The target was YabP, a sporulation protein from Eubacteriales, or possibly one domain of it.

Target sequence: MEKTQNTMSGHKLIMDARKEARITGVEKVISFEPDLVFLITEAGKMKITGKDMHMTNLDIEKGLLDLTGKVDCICYMTDKENGTFSIKRLFK

The site consisted mainly of two stretches of β-strand and their adjoining loops. A 94-residue minibinder paired its strand 2 with one stretch and its strand 5 with the other.

Starting binder: NPPLRPAEYRLILSFEDVKDEDGKDMIRITIEVYRDGERIFKKVVVVPAGSTLVLLIFEKDGIIYIPINIFDEDGNLIVPILLLLPAEVPVENN

All structures and outcomes were computed rather than measured, with each effect judged by comparing predicted interfaces. Each round made one swap in the best design so far, called the reference.

## Round 1: T52L

T52L replaced a threonine in binder strand 5 that hydrogen-bonded to target Asp16. As long as it was included, the binder was predicted to underperform the reference. The variant could not be placed reliably on the target, so loss of the hydroxyl's bond was only a plausible cause.

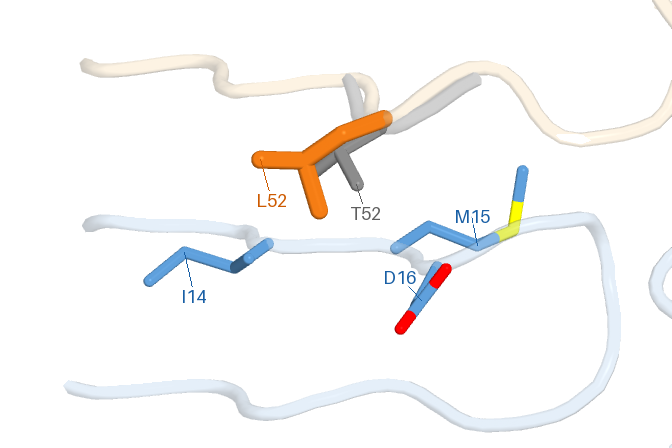
T52L is shown with the old side chain in gray, the new one in orange, and target Ile14, Met15 and Asp16 in blue. Dashes in these pictures mark polar contacts in a single prediction; only those that persist from model to model count as bonds in the text.

## Round 2: F15D

F15D changed binder Phe15 in strand 2, which lay against target Met15, Arg18, Val71 and Ile74 and shared a backbone hydrogen bond with Asp72. The variant was predicted to bind far worse. No dependable arrangement of the complex emerged, probably because a small, charged side chain was ill suited to this largely nonpolar patch.

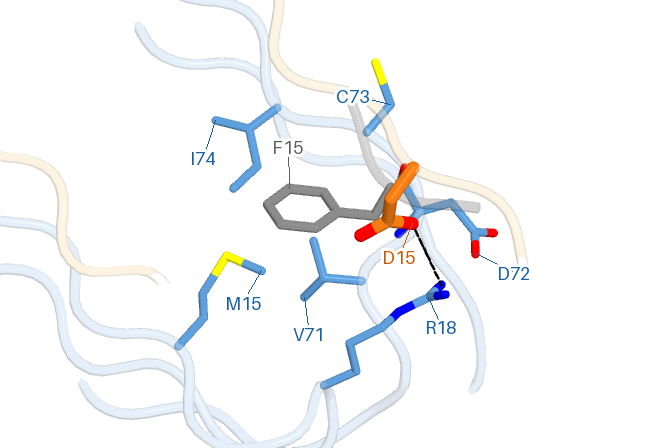
F15D is shown among target Met15, Arg18, Val71, Asp72 and Ile74.

## Round 3: R10E

The binder was altered by R10E, reversing the charge of a strand 2 residue that touched target Cys75 and Met77. Its predicted grip was thereby greatly tightened, and the variant became the reference. Glu10 kept only the Met77 contact, so packing did not explain the gain. Removing a positive charge may have eased repulsion from the target's basic C-terminal tail.

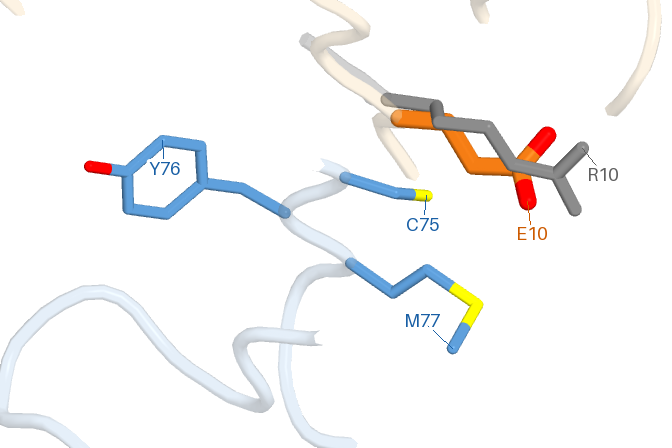
R10E is shown beside target Cys75, Tyr76 and Met77.

## Round 4: I57T

I57T changed binder Ile57 in strand 5, which made a backbone hydrogen bond with target His11 and nestled against His11, Ala43 and Tyr76. According to the structural model, the swap decreased binding. Thr57 kept the bond but packed only against Ala43, and binder Glu10 lost touch with target Met77. The smaller, more polar side chain probably filled the niche less well.

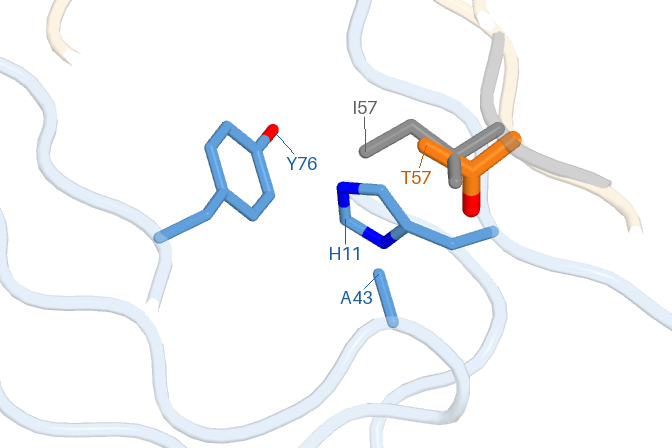
I57T is shown with target His11, Ala43 and Tyr76.

## Round 5: E10Y

E10Y put an aromatic ring in place of binder Glu10, which rested on target Met77. With this swap, the binder was expected to track the reference closely, and Glu10 stayed. Tyr10 also touched Met77, and the similar result suggested that a negative charge was not essential here.

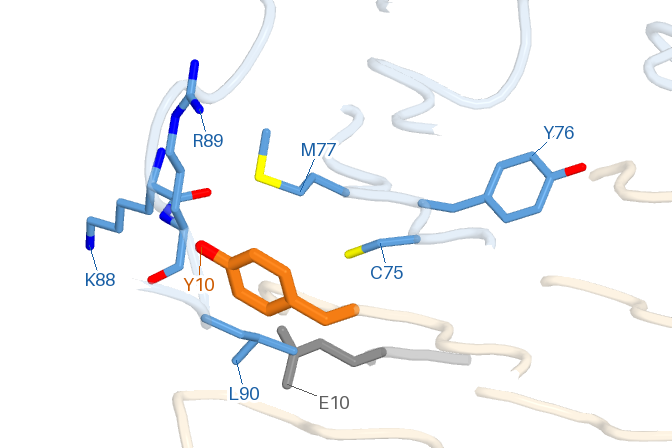
E10Y is shown near target Cys75, Met77, Lys88 and Arg89.

## Round 6: I57Q

I57Q introduced an amide where binder Ile57 met target His11, Ala43 and Tyr76. The variant bound far worse in the prediction. Gln57 retained only the Ala43 contact and lost even the backbone bond to His11, suggesting that a flexible polar residue held this end of the strand poorly.

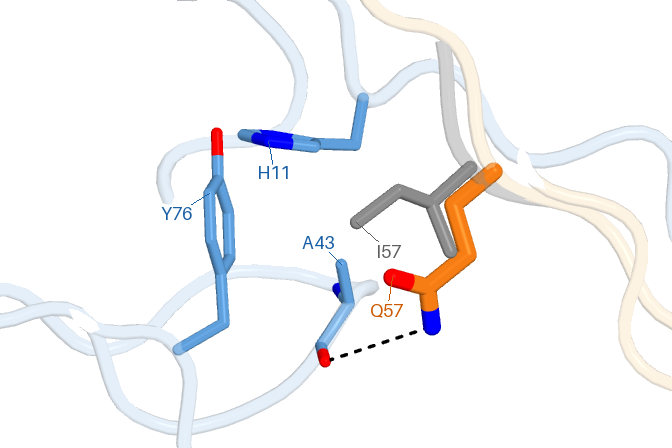
I57Q is shown among target His11, Ala43 and Tyr76.

## Round 7: L11I

L11I altered binder strand 2, where Leu11 met target Tyr76 through both packing and a backbone hydrogen bond. The modelled grip tightened, and the swap joined R10E in the reference. Ile11 made the same contacts, which left the gain unexplained, although its β-branched side chain may have steadied the strand.

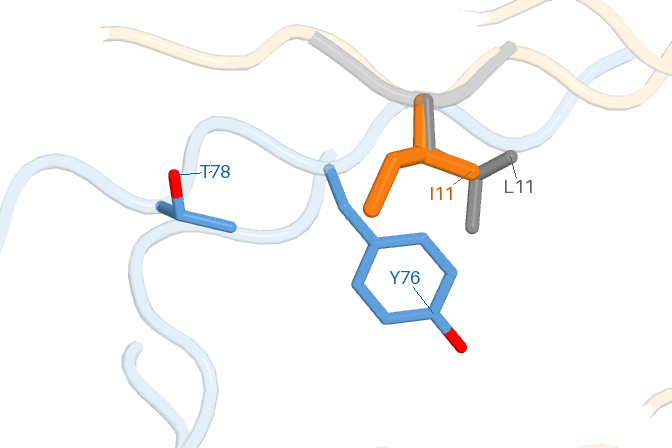
L11I is shown next to target Tyr76 and Thr78.

## Round 8: F58S

F58S removed a ring from binder strand 5 that only grazed target Ser9 and Gly10. According to the model, binding decreased. Ser58 made no lasting contact with the target. So little contact was lost that the ring may have mattered more for supporting the binder's own structure.

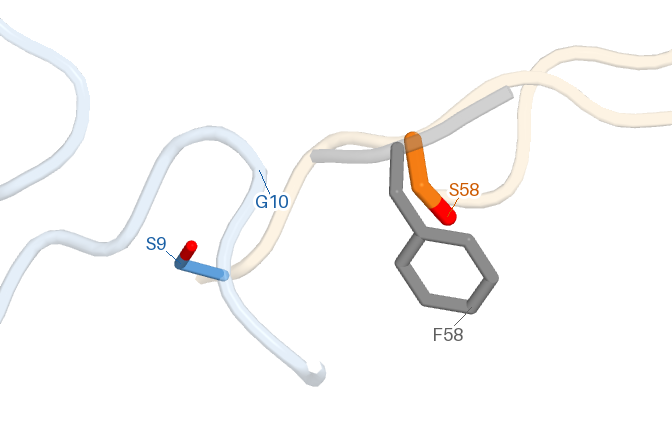
F58S is shown near target Ser9 and Gly10.

## Round 9: L56E

L56E placed an acid in binder strand 5, where Leu56 leaned on target Lys12. With it included, the binder was predicted to outbind the reference, and the swap was carried forward with R10E and L11I. Glu56 still lay against Lys12. Their opposite charges probably helped, though no salt bridge appeared.

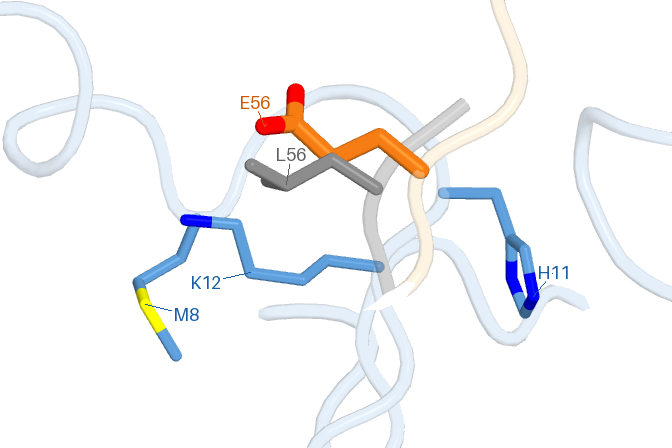
L56E is shown with target Met8, His11 and Lys12.

## Round 10: T52Y

T52Y enlarged binder Thr52, the hydrogen-bond partner of target Asp16. The variant was computed to bind far worse. Tyr52 rested against Asp16 without the bond, and binder Phe15 lost its packing against target Asp72. Together with T52L, this suggested a need for a hydroxyl held close to the backbone.

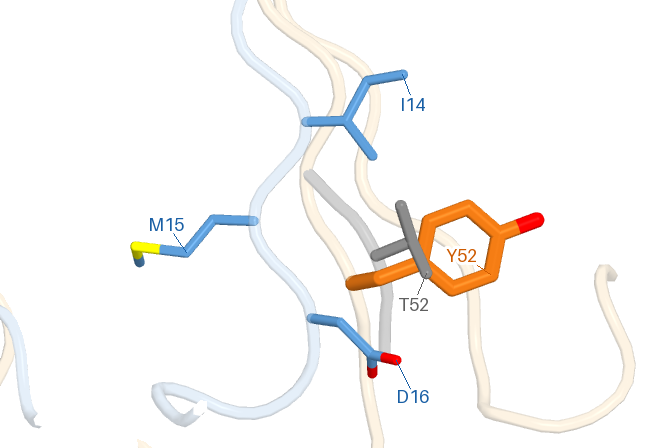
T52Y is shown beside target Ile14, Met15 and Asp16.

## Round 11: I57V

I57V trimmed one carbon from binder Ile57, in its niche among target His11, Ala43 and Tyr76. The predicted grip was thereby loosened. Val57 kept the backbone bond and the His11 and Ala43 contacts but touched target Phe85 instead of Tyr76, while binder Glu59 lost a salt bridge to target Lys80. All three replacements at this position had lost Tyr76, so isoleucine's reach probably mattered.

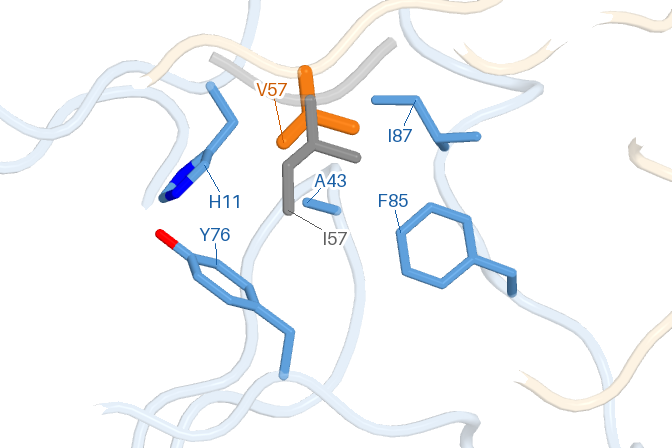
I57V is shown among target His11, Ala43, Tyr76 and Phe85.

## Round 12: L13I

L13I changed binder Leu13 in strand 2, whose backbone hydrogen-bonded to that of target Ile74. In the structural model, binding was essentially unaffected, and the reference kept Leu13. Ile13 preserved the bond, which may explain the tolerance, although the salt bridge from binder Glu59 to target Lys80 disappeared.

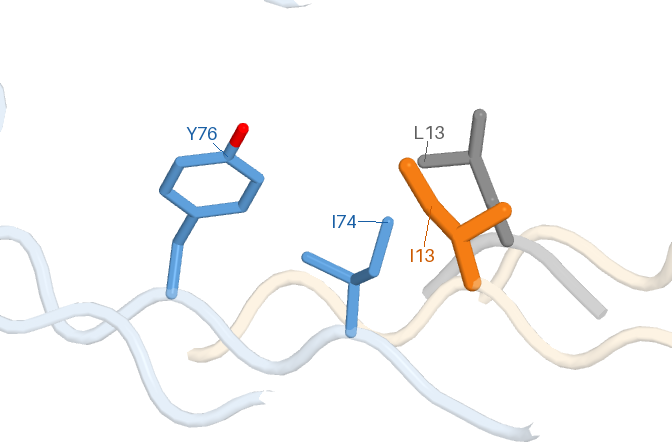
L13I is shown with target Ile74 and Tyr76.

## Round 13: L13W

L13W put a bulky indole in place of the same binder leucine, the backbone partner of target Ile74. As long as it was present, the binder was expected to fall short of the reference. Trp13 kept the bond and pressed against target Ile74 and Tyr76, while binder Leu53 and Leu55 gained packing with target Met15 and Leu13, respectively. These added contacts did not explain the decline, but fitting the ring may have strained the paired strands.

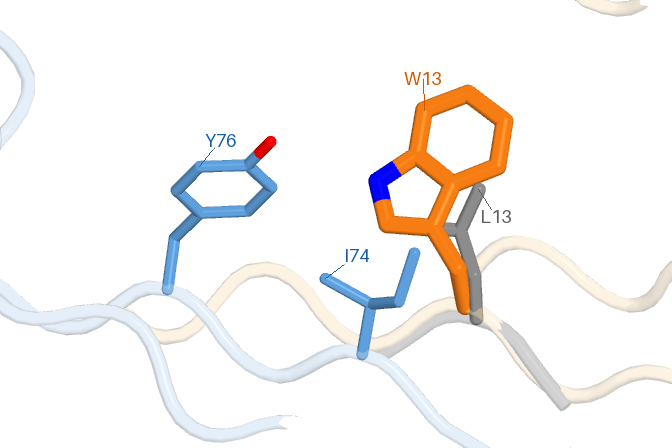
L13W is shown beside target Ile74 and Tyr76.

## Round 14: V54F

V54F enlarged binder Val54 in strand 5, which sat against target Ile14. The variant was predicted to bind worse. Phe54 still touched Ile14, and binder Lys60 gained a contact with target Met8, so the contacts offered no clear cause. Compact, β-branched valine may simply have fitted better.

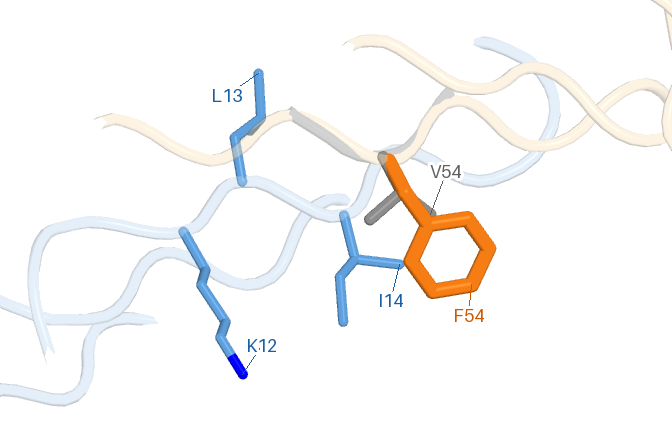
V54F is shown near target Lys12, Leu13 and Ile14.

## Round 15: E10S

The binder was altered by E10S, shortening Glu10, which by then rested on target Cys75. Its computed grip loosened. Ser10 merely brushed target Tyr76. Since glutamate and tyrosine had fared alike, the likelier cause was lost reach rather than lost charge.

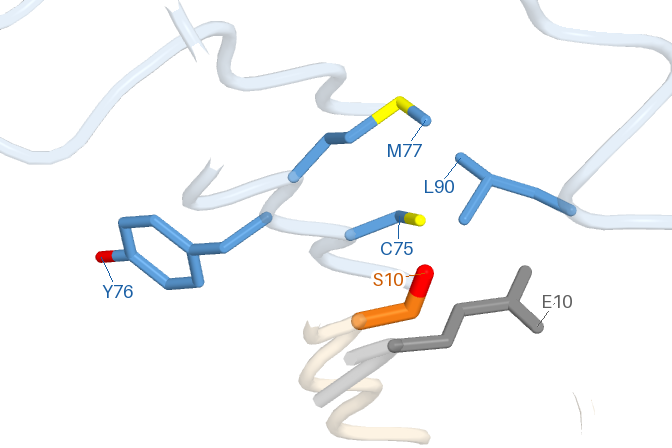
E10S is shown with target Cys75, Tyr76 and Met77.

## Round 16: E16P

E16P introduced proline into binder strand 2, where Glu16 made only glancing contact with target Arg18. According to the model, binding decreased sharply. Pro16 likewise skimmed Arg18. Binder Leu13 gained packing with target Tyr76, and binder Phe15 gained a backbone hydrogen bond to target Arg18 and a contact with Cys73. These shifts may have reflected a distorted strand, since proline constrains the backbone and lacks an amide hydrogen.

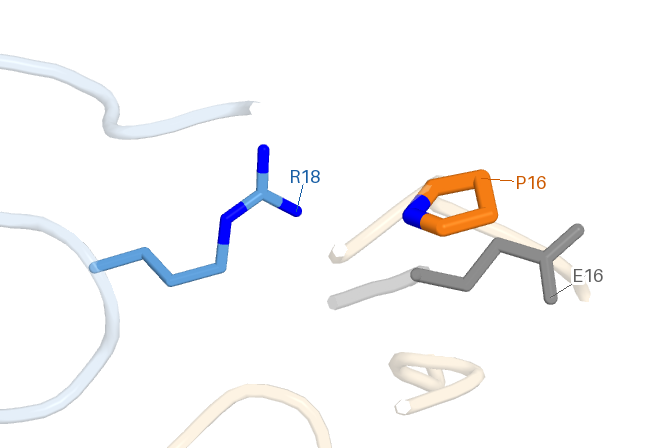
E16P is shown next to target Arg18.

## The final design

The best design combined R10E, L11I and L56E. It had a confidently modelled interface and was predicted to bind far better than the starting binder.

Final binder: NPPLRPAEYEIILSFEDVKDEDGKDMIRITIEVYRDGERIFKKVVVVPAGSTLVLEIFEKDGIIYIPINIFDEDGNLIVPILLLLPAEVPVENN

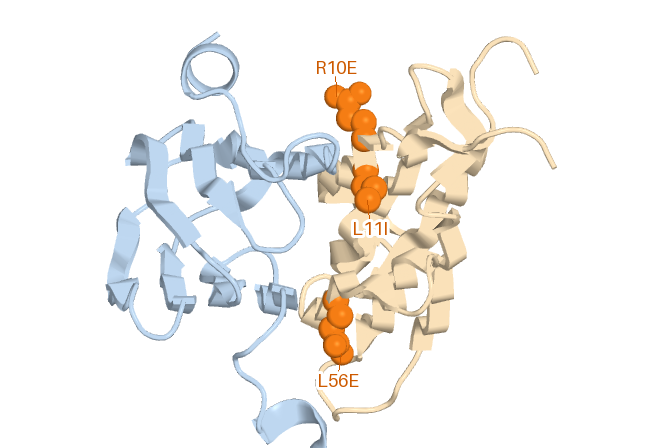
The final complex is shown with the target in pale blue, the binder in pale orange, and the side chains that differ from the start as orange spheres.

The predictions favored a binder with two regular strands, one hydrogen-bonded along the target backbone from His11 to Ala17 and the other from Asp72 to Thr78. On that frame, the key binder side chains were an aromatic Phe15 on the patch around target Met15 and Ile74, a short hydroxyl-bearing Thr52 at target Asp16, and a nonpolar Ile57 long enough to reach target Tyr76.

They also favored glutamate or tyrosine at binder position 10, isoleucine at 11, leucine or isoleucine at 13, phenylalanine over serine at 58, and glutamate at 56 beside target Lys12. They disfavored arginine or serine at binder position 10, aspartate at 15, proline at 16, large aromatic rings at 13 and 54, bulkier residues at 52, and shorter or polar ones at 57.